Interviewer: What is the target?

Designer: An SsgA family regulator of sporulation and cell division from Streptosporangiaceae, possibly just one domain of it. The site is a largely helical surface with flanking loops.

Interviewer: The target sequence is MSNREITKGITLWPTDRPDYPLAAVLSYRVSDPYAVRLAFVQGRKETVVYGFARMLLAAGLLDRAGQGDVTVAPHEEVDDYLVLTVTPEHGYPFALYAQREAVQDFLDRAFGLVPLGREYEHLDVNAAITALLREVAP

The starting binder, a nanobody, is EVQLVESGGGLVQAGGSLRLFCAASGFTFSSYWMAWLRQAPGKRREWVALIDDDGNAAYADSVKDRFTISRDNAKNTVSLQMNSLKPEDTAIYFCARIGRYRGNLWGQGTQVTVSS

Modelled complex:
């Protein structure tokens, strides 16, 4: 039970080609309590995965957040949508519409597993202790 | 009528403390996540603190351990206790309700000025 996980299938619409929706999965694991994953899916295979801060996603519900390969912002005109921008390692930023409610539902469930501000309680202390003991072994 | 009204802003010397309040009306306050954000002159608005409907809170790194968000569901208020204030905390502070289906609800903001 140490690796509980929340997943949410979501549809994303490229802002330049909204008639070609993409399938994706948001996921959150208790064992990695500060991070979420966004995986693009074709068939049953994950093709591209972005990892980023859980709080980036939550802050993006309020106002534009992120400066790295993922940003999240409310849509400027349509209240029930967010704009997610992902930047591939060797490509241009790619902007996508996401439904606000789908992201909020995912975060509600993720915060249900590890409440806001209590992520530190789920760090892998045993791995850290083991690494430290190795350095001081007789 | 649905609204958020901030109060408690003002001028304070560096190292001082200030408590902001946000009064909510016109909606079921206890079931919403609430937040404080701020906008300094010439900068983008940034989130400061977030509190969920159960009272769990998170903070931006820049204010962690100095600011405390809290809510009083009986009085329909959210507050922000700001300690050890710095000149870089000077900003307009906004109360926000995080929208689940529709967009966010914002107050008009209250000015906080921290002098050295």
């Amino acid at each position: 039970m140490s690796n509980r996980e929340i997943t949410k299938g979501i549809t994303l619409w490229p802002t330049d080609r909204p008639d070609y929706p993409l399938a994706a999965v948001l996921s959150y694991r208790v064992s990695d309590p500060y991070a979420v994953r966004l995986a693009f899916v074709q068939g049953r295979k994950e093709t591209v995965v972005y990892g980023f801060a859980r709080m980036l996603l939550a802050a993006g519900l309020l106002d534009r957040a992120g400066q790295g390969d993922v940003t999240v912002a409310p849509h400027e005109e349509v209240d029930d949508y967010l704009v997610l921008t992902v930047t591939p390692e060797h490509g241009y930023p790619f902007a996508l519409y996401a439904q606000r409610e789908a992201v909020q539902d995912f975060l509600d469930r993720a915060f249900g597993l590890v409440p806001l501000g209590r992520e530190y309680e789920h760090l892998d202390v045993n791995a850290a202790i083991t690494a430290l003991l190795r350095e001081v072994a007789p | 009528e649905v609204q958020l009204v901030e109060s408690g802003g003002g001028l304070v010397q560096a190292g001082g403390s200030l408590r902001l309040f946000c009064a909510a009306s016109g909606f079921t306050f206890s079931s919403y996540w609430m937040a404080w954000l701020r906008q300094a002159p010439g900068k983008r608005r940034e989130w400061v603190a977030l509190i969920d409907d159960d009272g769990n809170a998170a903070y931006a790194d820049s204010v962690k351990d100095r600011f405390t968000i809290s809510r009083d569901n009986a009085k329909n208020t959210v507050s922000l206790q700001m300690n050890s204030l710095k000149p870089e905390d000077t900003a307009i502070y906004f109360c926000a309700r995080i929208g689940r289906y529709r967009g966010n609800l914002w107050g008009q903001g209250t000015q906080v000025t921290v002098s050295s």

How should we read the results?

Designer: Every structure and binding effect here comes from computation, not measurement. Numbering runs sequentially along each chain, with no antibody scheme.

Interviewer: Binder Y101, in CDR3, only grazes target D80, R100 and E101. Summarise the binding consequence of Y101V.

Designer: Essentially unaltered binding is predicted, so tyrosine stays. Valine rests against target E101, and the ring seems to contribute little.

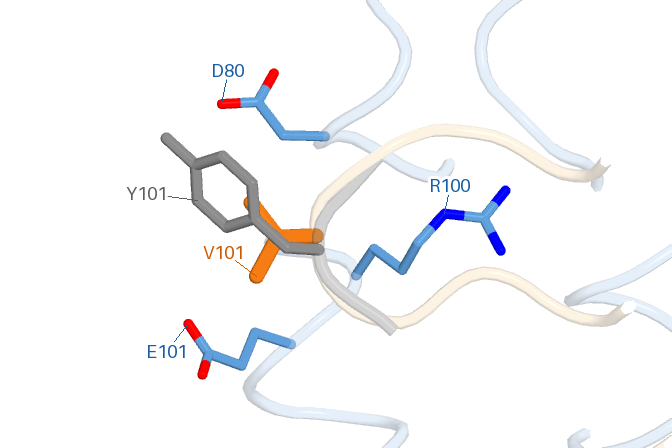
Binder mutation Y101V beside target D80, R100 and E101, with the old side chain gray, the new one orange and target residues blue. Each close-up shows one of several predicted models, with close polar atoms joined by dashes; a bond that most other predictions lack is treated as absent in the text.

Interviewer: The binder's own R100, in CDR3, lies against target Q104 and forms salt bridges with D105 and D108. Should R100Q keep, gain or lose binding?

Designer: It is likely to lose a great deal, and no reliable pose emerges. Neutral glutamine cannot form salt bridges, which probably explains the loss.

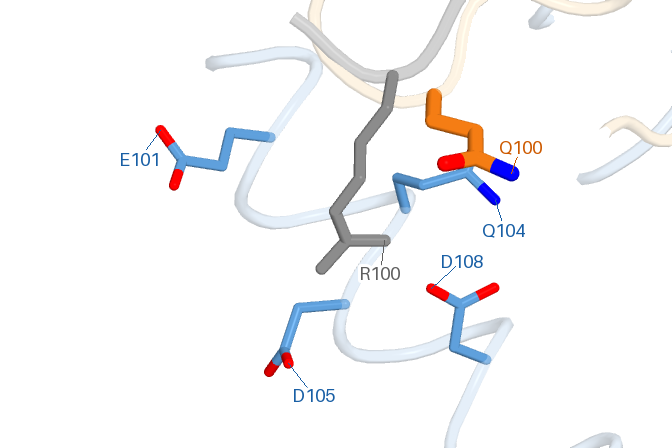
Binder R100Q with target E101, Q104, D105 and D108.

Interviewer: Binder L50, in CDR2, touches target L116. If L50P were the only difference from the running best, would binding remain the same?

Designer: Yes, about the same in the prediction, so leucine stays. Proline still reaches L116, and gains and losses around target L62 may cancel out.

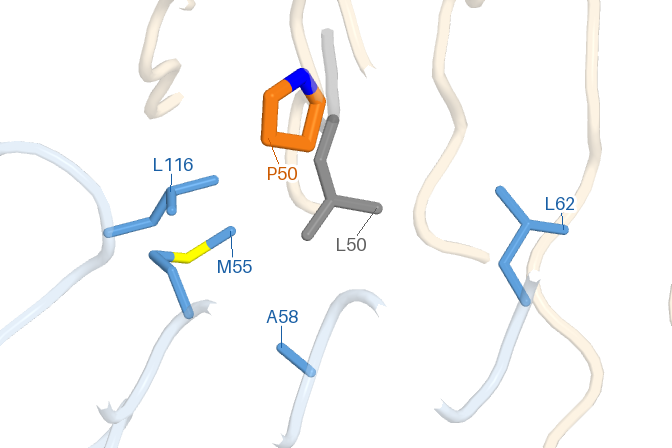
Binder L50P with target M55, A58, L62 and L116.

Interviewer: Binder D53, also in CDR2, has no lasting target contact. Does D53P strengthen or weaken the complex?

Designer: It strengthens the modelled complex and becomes the running best. Proline makes no lasting contact either, but binder W33 gains target L116, R44 meets target R64, and L50 shifts from L116 to M55. Proline may stiffen the loop, though the contacts don't establish a cause.

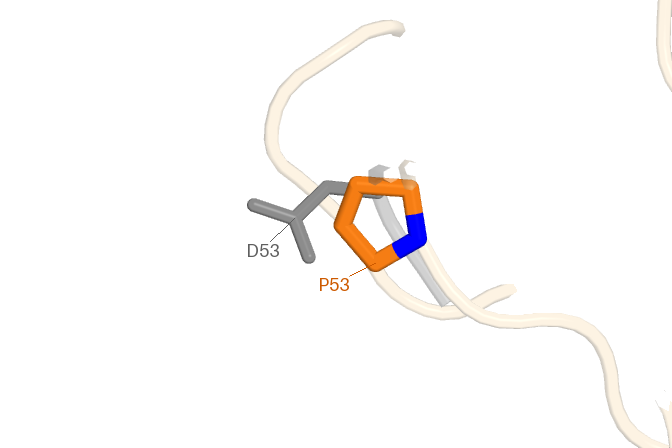
Binder D53P, with no target residue near enough to draw.

Interviewer: Binder A35, at the end of CDR1, sits against target L62. Does A35P strengthen binding?

Designer: No, predicted binding gets weaker. Proline keeps L62, but despite gains elsewhere, binder W47 loses target A59 and Y101 loses E101. Lacking a backbone NH, proline may disturb the strand here.

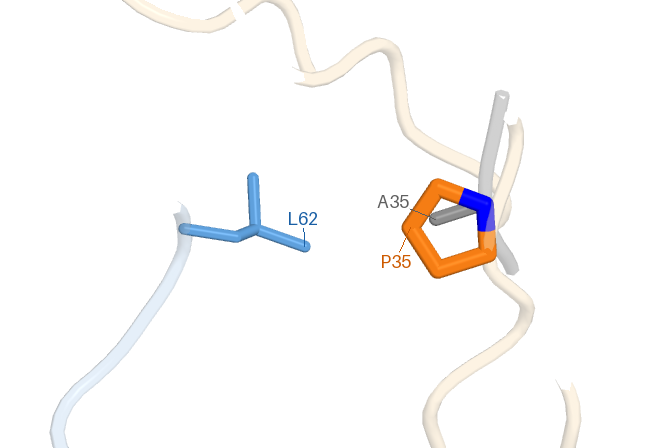
Binder A35P with target L62.

Interviewer: Binder I98, in CDR3, nestles against target L61 and L62. Summarise the effect of I98D.

Designer: Sharply reduced binding is predicted, with no dependable pose. Burying a charge against two leucines is probably too costly.

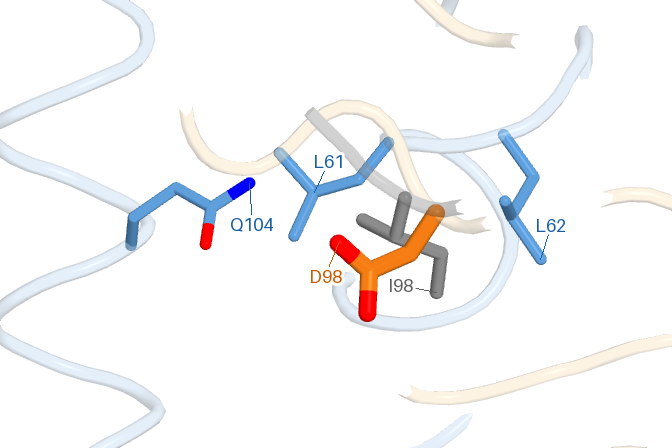
Binder I98D with target L61, L62 and Q104.

Interviewer: Binder G99, next along CDR3, hydrogen bonds through its backbone to target R100. Is G99F expected to keep, gain or lose binding?

Designer: To lose much of it, and the model finds no convincing pose. A bulky ring may prevent the close backbone approach that glycine allows.

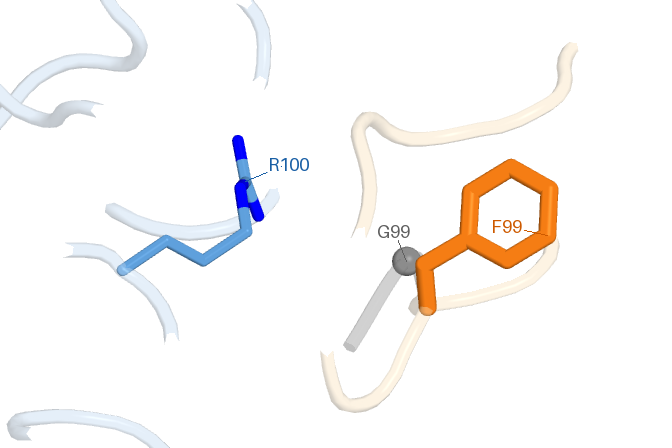
Binder G99F with target R100.

Interviewer: Binder I51, in CDR2, just brushes target L116. With I51L alone, would binding remain the same?

Designer: Yes, roughly, as computed, so isoleucine stays. Leucine is just as peripheral, and the loss of binder A35's and R44's contacts with target L62 and R64 seems to matter little.

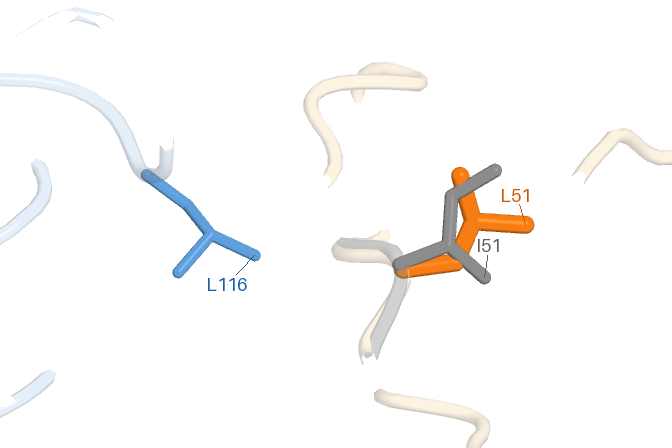
Binder I51L with target L116.

Interviewer: Back to binder R100, with its contacts to target Q104, D105 and D108. Does R100Y strengthen or weaken the complex?

Designer: It weakens it greatly in the prediction. Tyrosine lies against Q104 and D108 but forms no salt bridge, suggesting that bulk cannot replace charge.

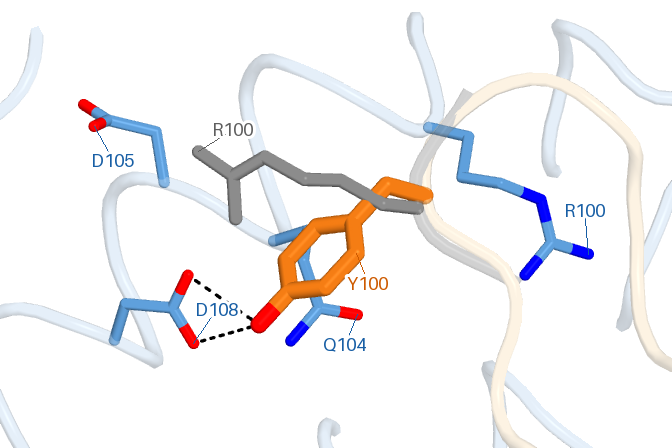
Binder R100Y with target R100, Q104, D105 and D108.

Interviewer: Return to binder I98, against target L61 and L62. Does I98L strengthen binding?

Designer: Yes, predicted binding strengthens, and it joins D53P in the running best. Leucine keeps both contacts, while binder L37 reaches target D63 and the G103 backbone hydrogen bonds to target D79. Moving the side chain's branch outward may let the loop settle better.

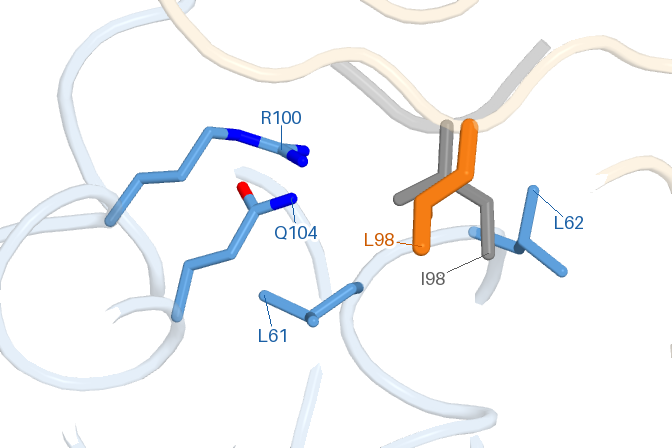
Binder I98L with target L61, L62, R100 and Q104.

Interviewer: The backbone of binder G99 now bonds to both target R100 and Q104. What is the consequence of G99H?

Designer: Much reduced binding is expected. Histidine only skims those residues and both bonds disappear, although binder R100 regains its salt bridge with target D105. As with phenylalanine, there seems to be no room for a ring.

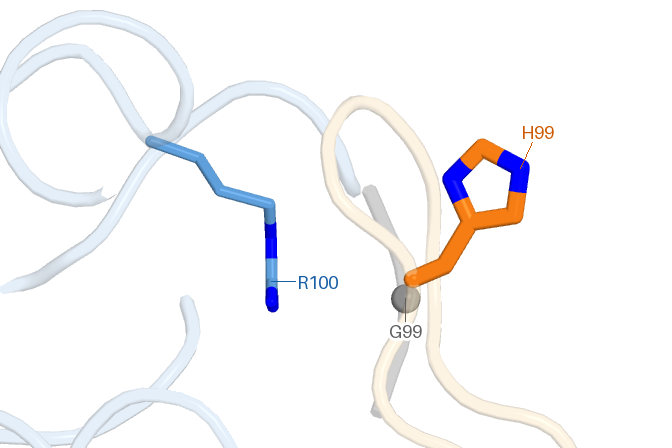
Binder G99H with target R100.

Interviewer: In the running best, binder R100 pairs with target D108. Should R100S keep, gain or lose binding?

Designer: It is likely to lose heavily. Serine hardly reaches target R100, E101 and Q104, and binder G103 loses its bond to D79. All three replacements remove the positive charge, the likely common cause.

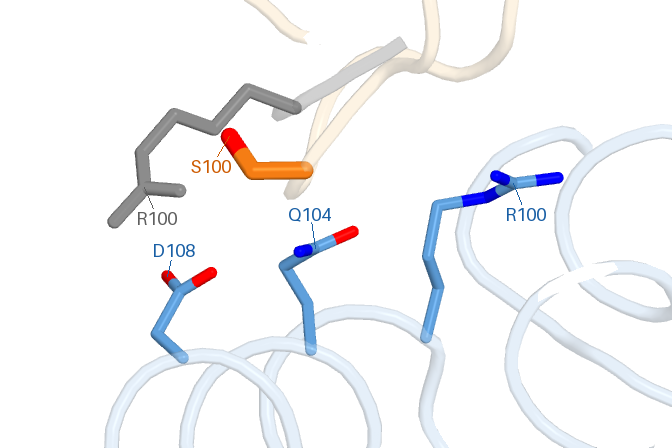
Binder R100S with target R100, Q104 and D108.

Interviewer: Binder L98 contacts target L61 and L62. Would L98W alone leave binding the same?

Designer: No, it would fall steeply in the model. Tryptophan keeps both, adds target A58 and Q104, and hydrogen bonds to that alanine's backbone. But binder N104 loses its hydrogen bonds to the backbone of target L61 and L62, and its packing on L62. The large ring probably displaces this valuable neighbour.

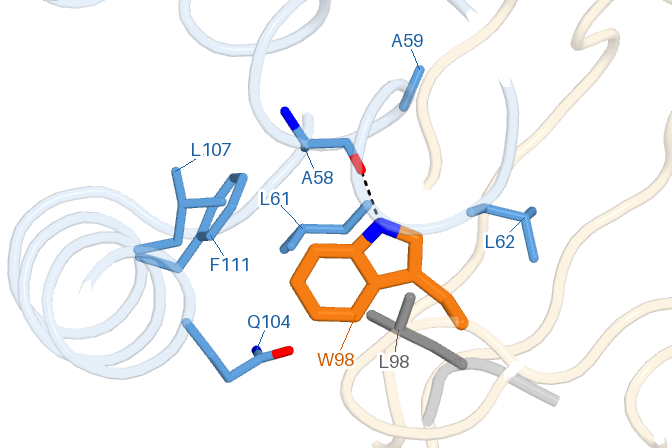
Binder L98W with target A58, A59, L61, L62, Q104, L107 and F111.

Interviewer: Binder L50 now rests on target L62. Does L50K strengthen or weaken the complex?

Designer: It weakens the predicted complex severely. The binder takes a different pose, with lysine touching target V125 and hydrogen bonding to N126. The original hydrophobic patch probably accommodates a charge poorly.

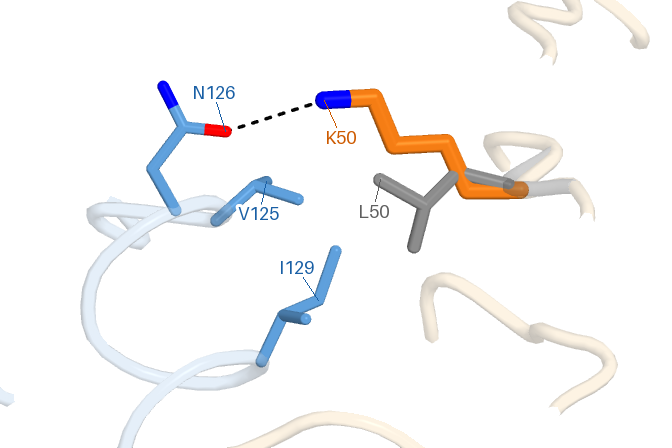
Binder L50K with target V125, N126 and I129, the old binder overlaid on the new pose.

Interviewer: Starting again from binder L50 on target L62, does L50F strengthen binding?

Designer: Yes, computed binding strengthens, and the running best takes it on. Phenylalanine spans target M55, A59 and L62, and binder A96 also reaches L62. Fuller hydrophobic coverage apparently outweighs the loss of binder G103's bond to D79.

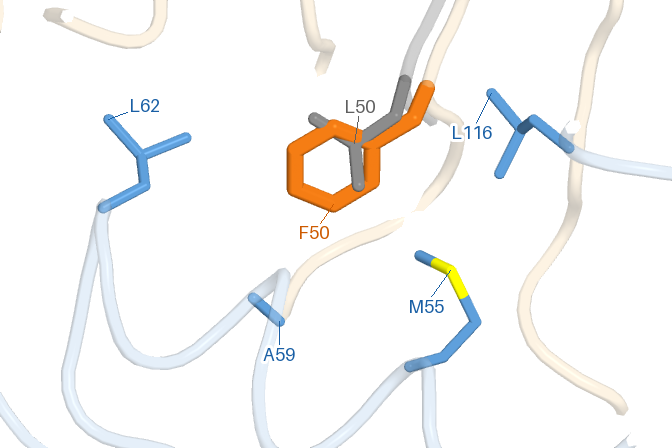
Binder L50F with target M55, A59, L62 and L116.

Interviewer: That leaves binder G103, in CDR3, scarcely touching target D79. Summarise the effect of G103R.

Designer: Little change in binding is predicted, so glycine stays. Arginine meets D79 and forms a salt bridge, but at the rim, competition from water may cancel the benefit.

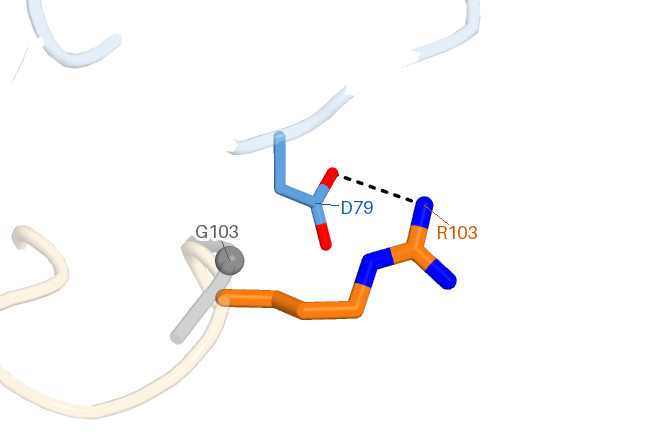
Binder G103R with target D79.

Interviewer: Binder F50 covers target M55, A59 and L62. Is F50V expected to keep, gain or lose binding?

Designer: To lose a lot. Valine touches only target L116, and binder L37, A96 and W106 all lose L62, though A35 regains it. Proline was comparable to leucine earlier, so small residues can fit, but they seem unable to match the ring's coverage.

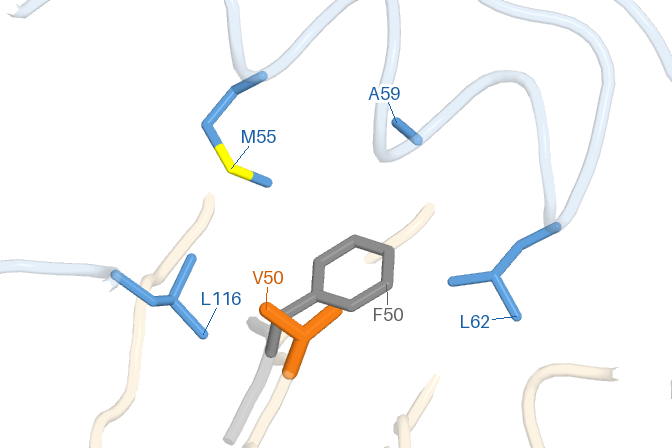
Binder F50V with target M55, A59, L62 and L116.

Interviewer: Which design is best overall?

Designer: The one carrying L50F, D53P and I98L. It is predicted to bind far better than the start, with a confidently modelled interface.

Its sequence is EVQLVESGGGLVQAGGSLRLFCAASGFTFSSYWMAWLRQAPGKRREWVAFIDPDGNAAYADSVKDRFTISRDNAKNTVSLQMNSLKPEDTAIYFCARLGRYRGNLWGQGTQVTVSS

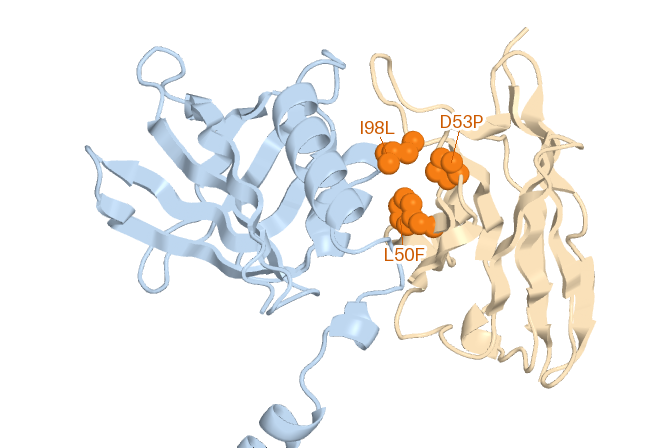
The final complex, with the target pale blue, the binder pale orange and the side chains changed from the start as orange spheres.

Interviewer: What does this target want from a binder?

Designer: The predictions favor hydrophobic coverage of target M55, A59, L61 and L62, with an aromatic ring at binder position 50 and leucine at 98. Binder L37, W47, A96 and W106 surround that core, while W33 covers target F111 and L116.

Among polar contacts, they favor binder R100 facing target D108, and G99 offering its backbone to target R100. Binder N104's hydrogen bonding also looks worth preserving, though that evidence is indirect. Proline at binder 53 appears to help without touching the target.

They disfavor charge at binder 50 or 98, rings at 99, tryptophan at 98, proline at 35 and neutral replacements at 100. The peripheral changes tried at 51, 101 and 103 make little predicted difference, even when one adds a salt bridge.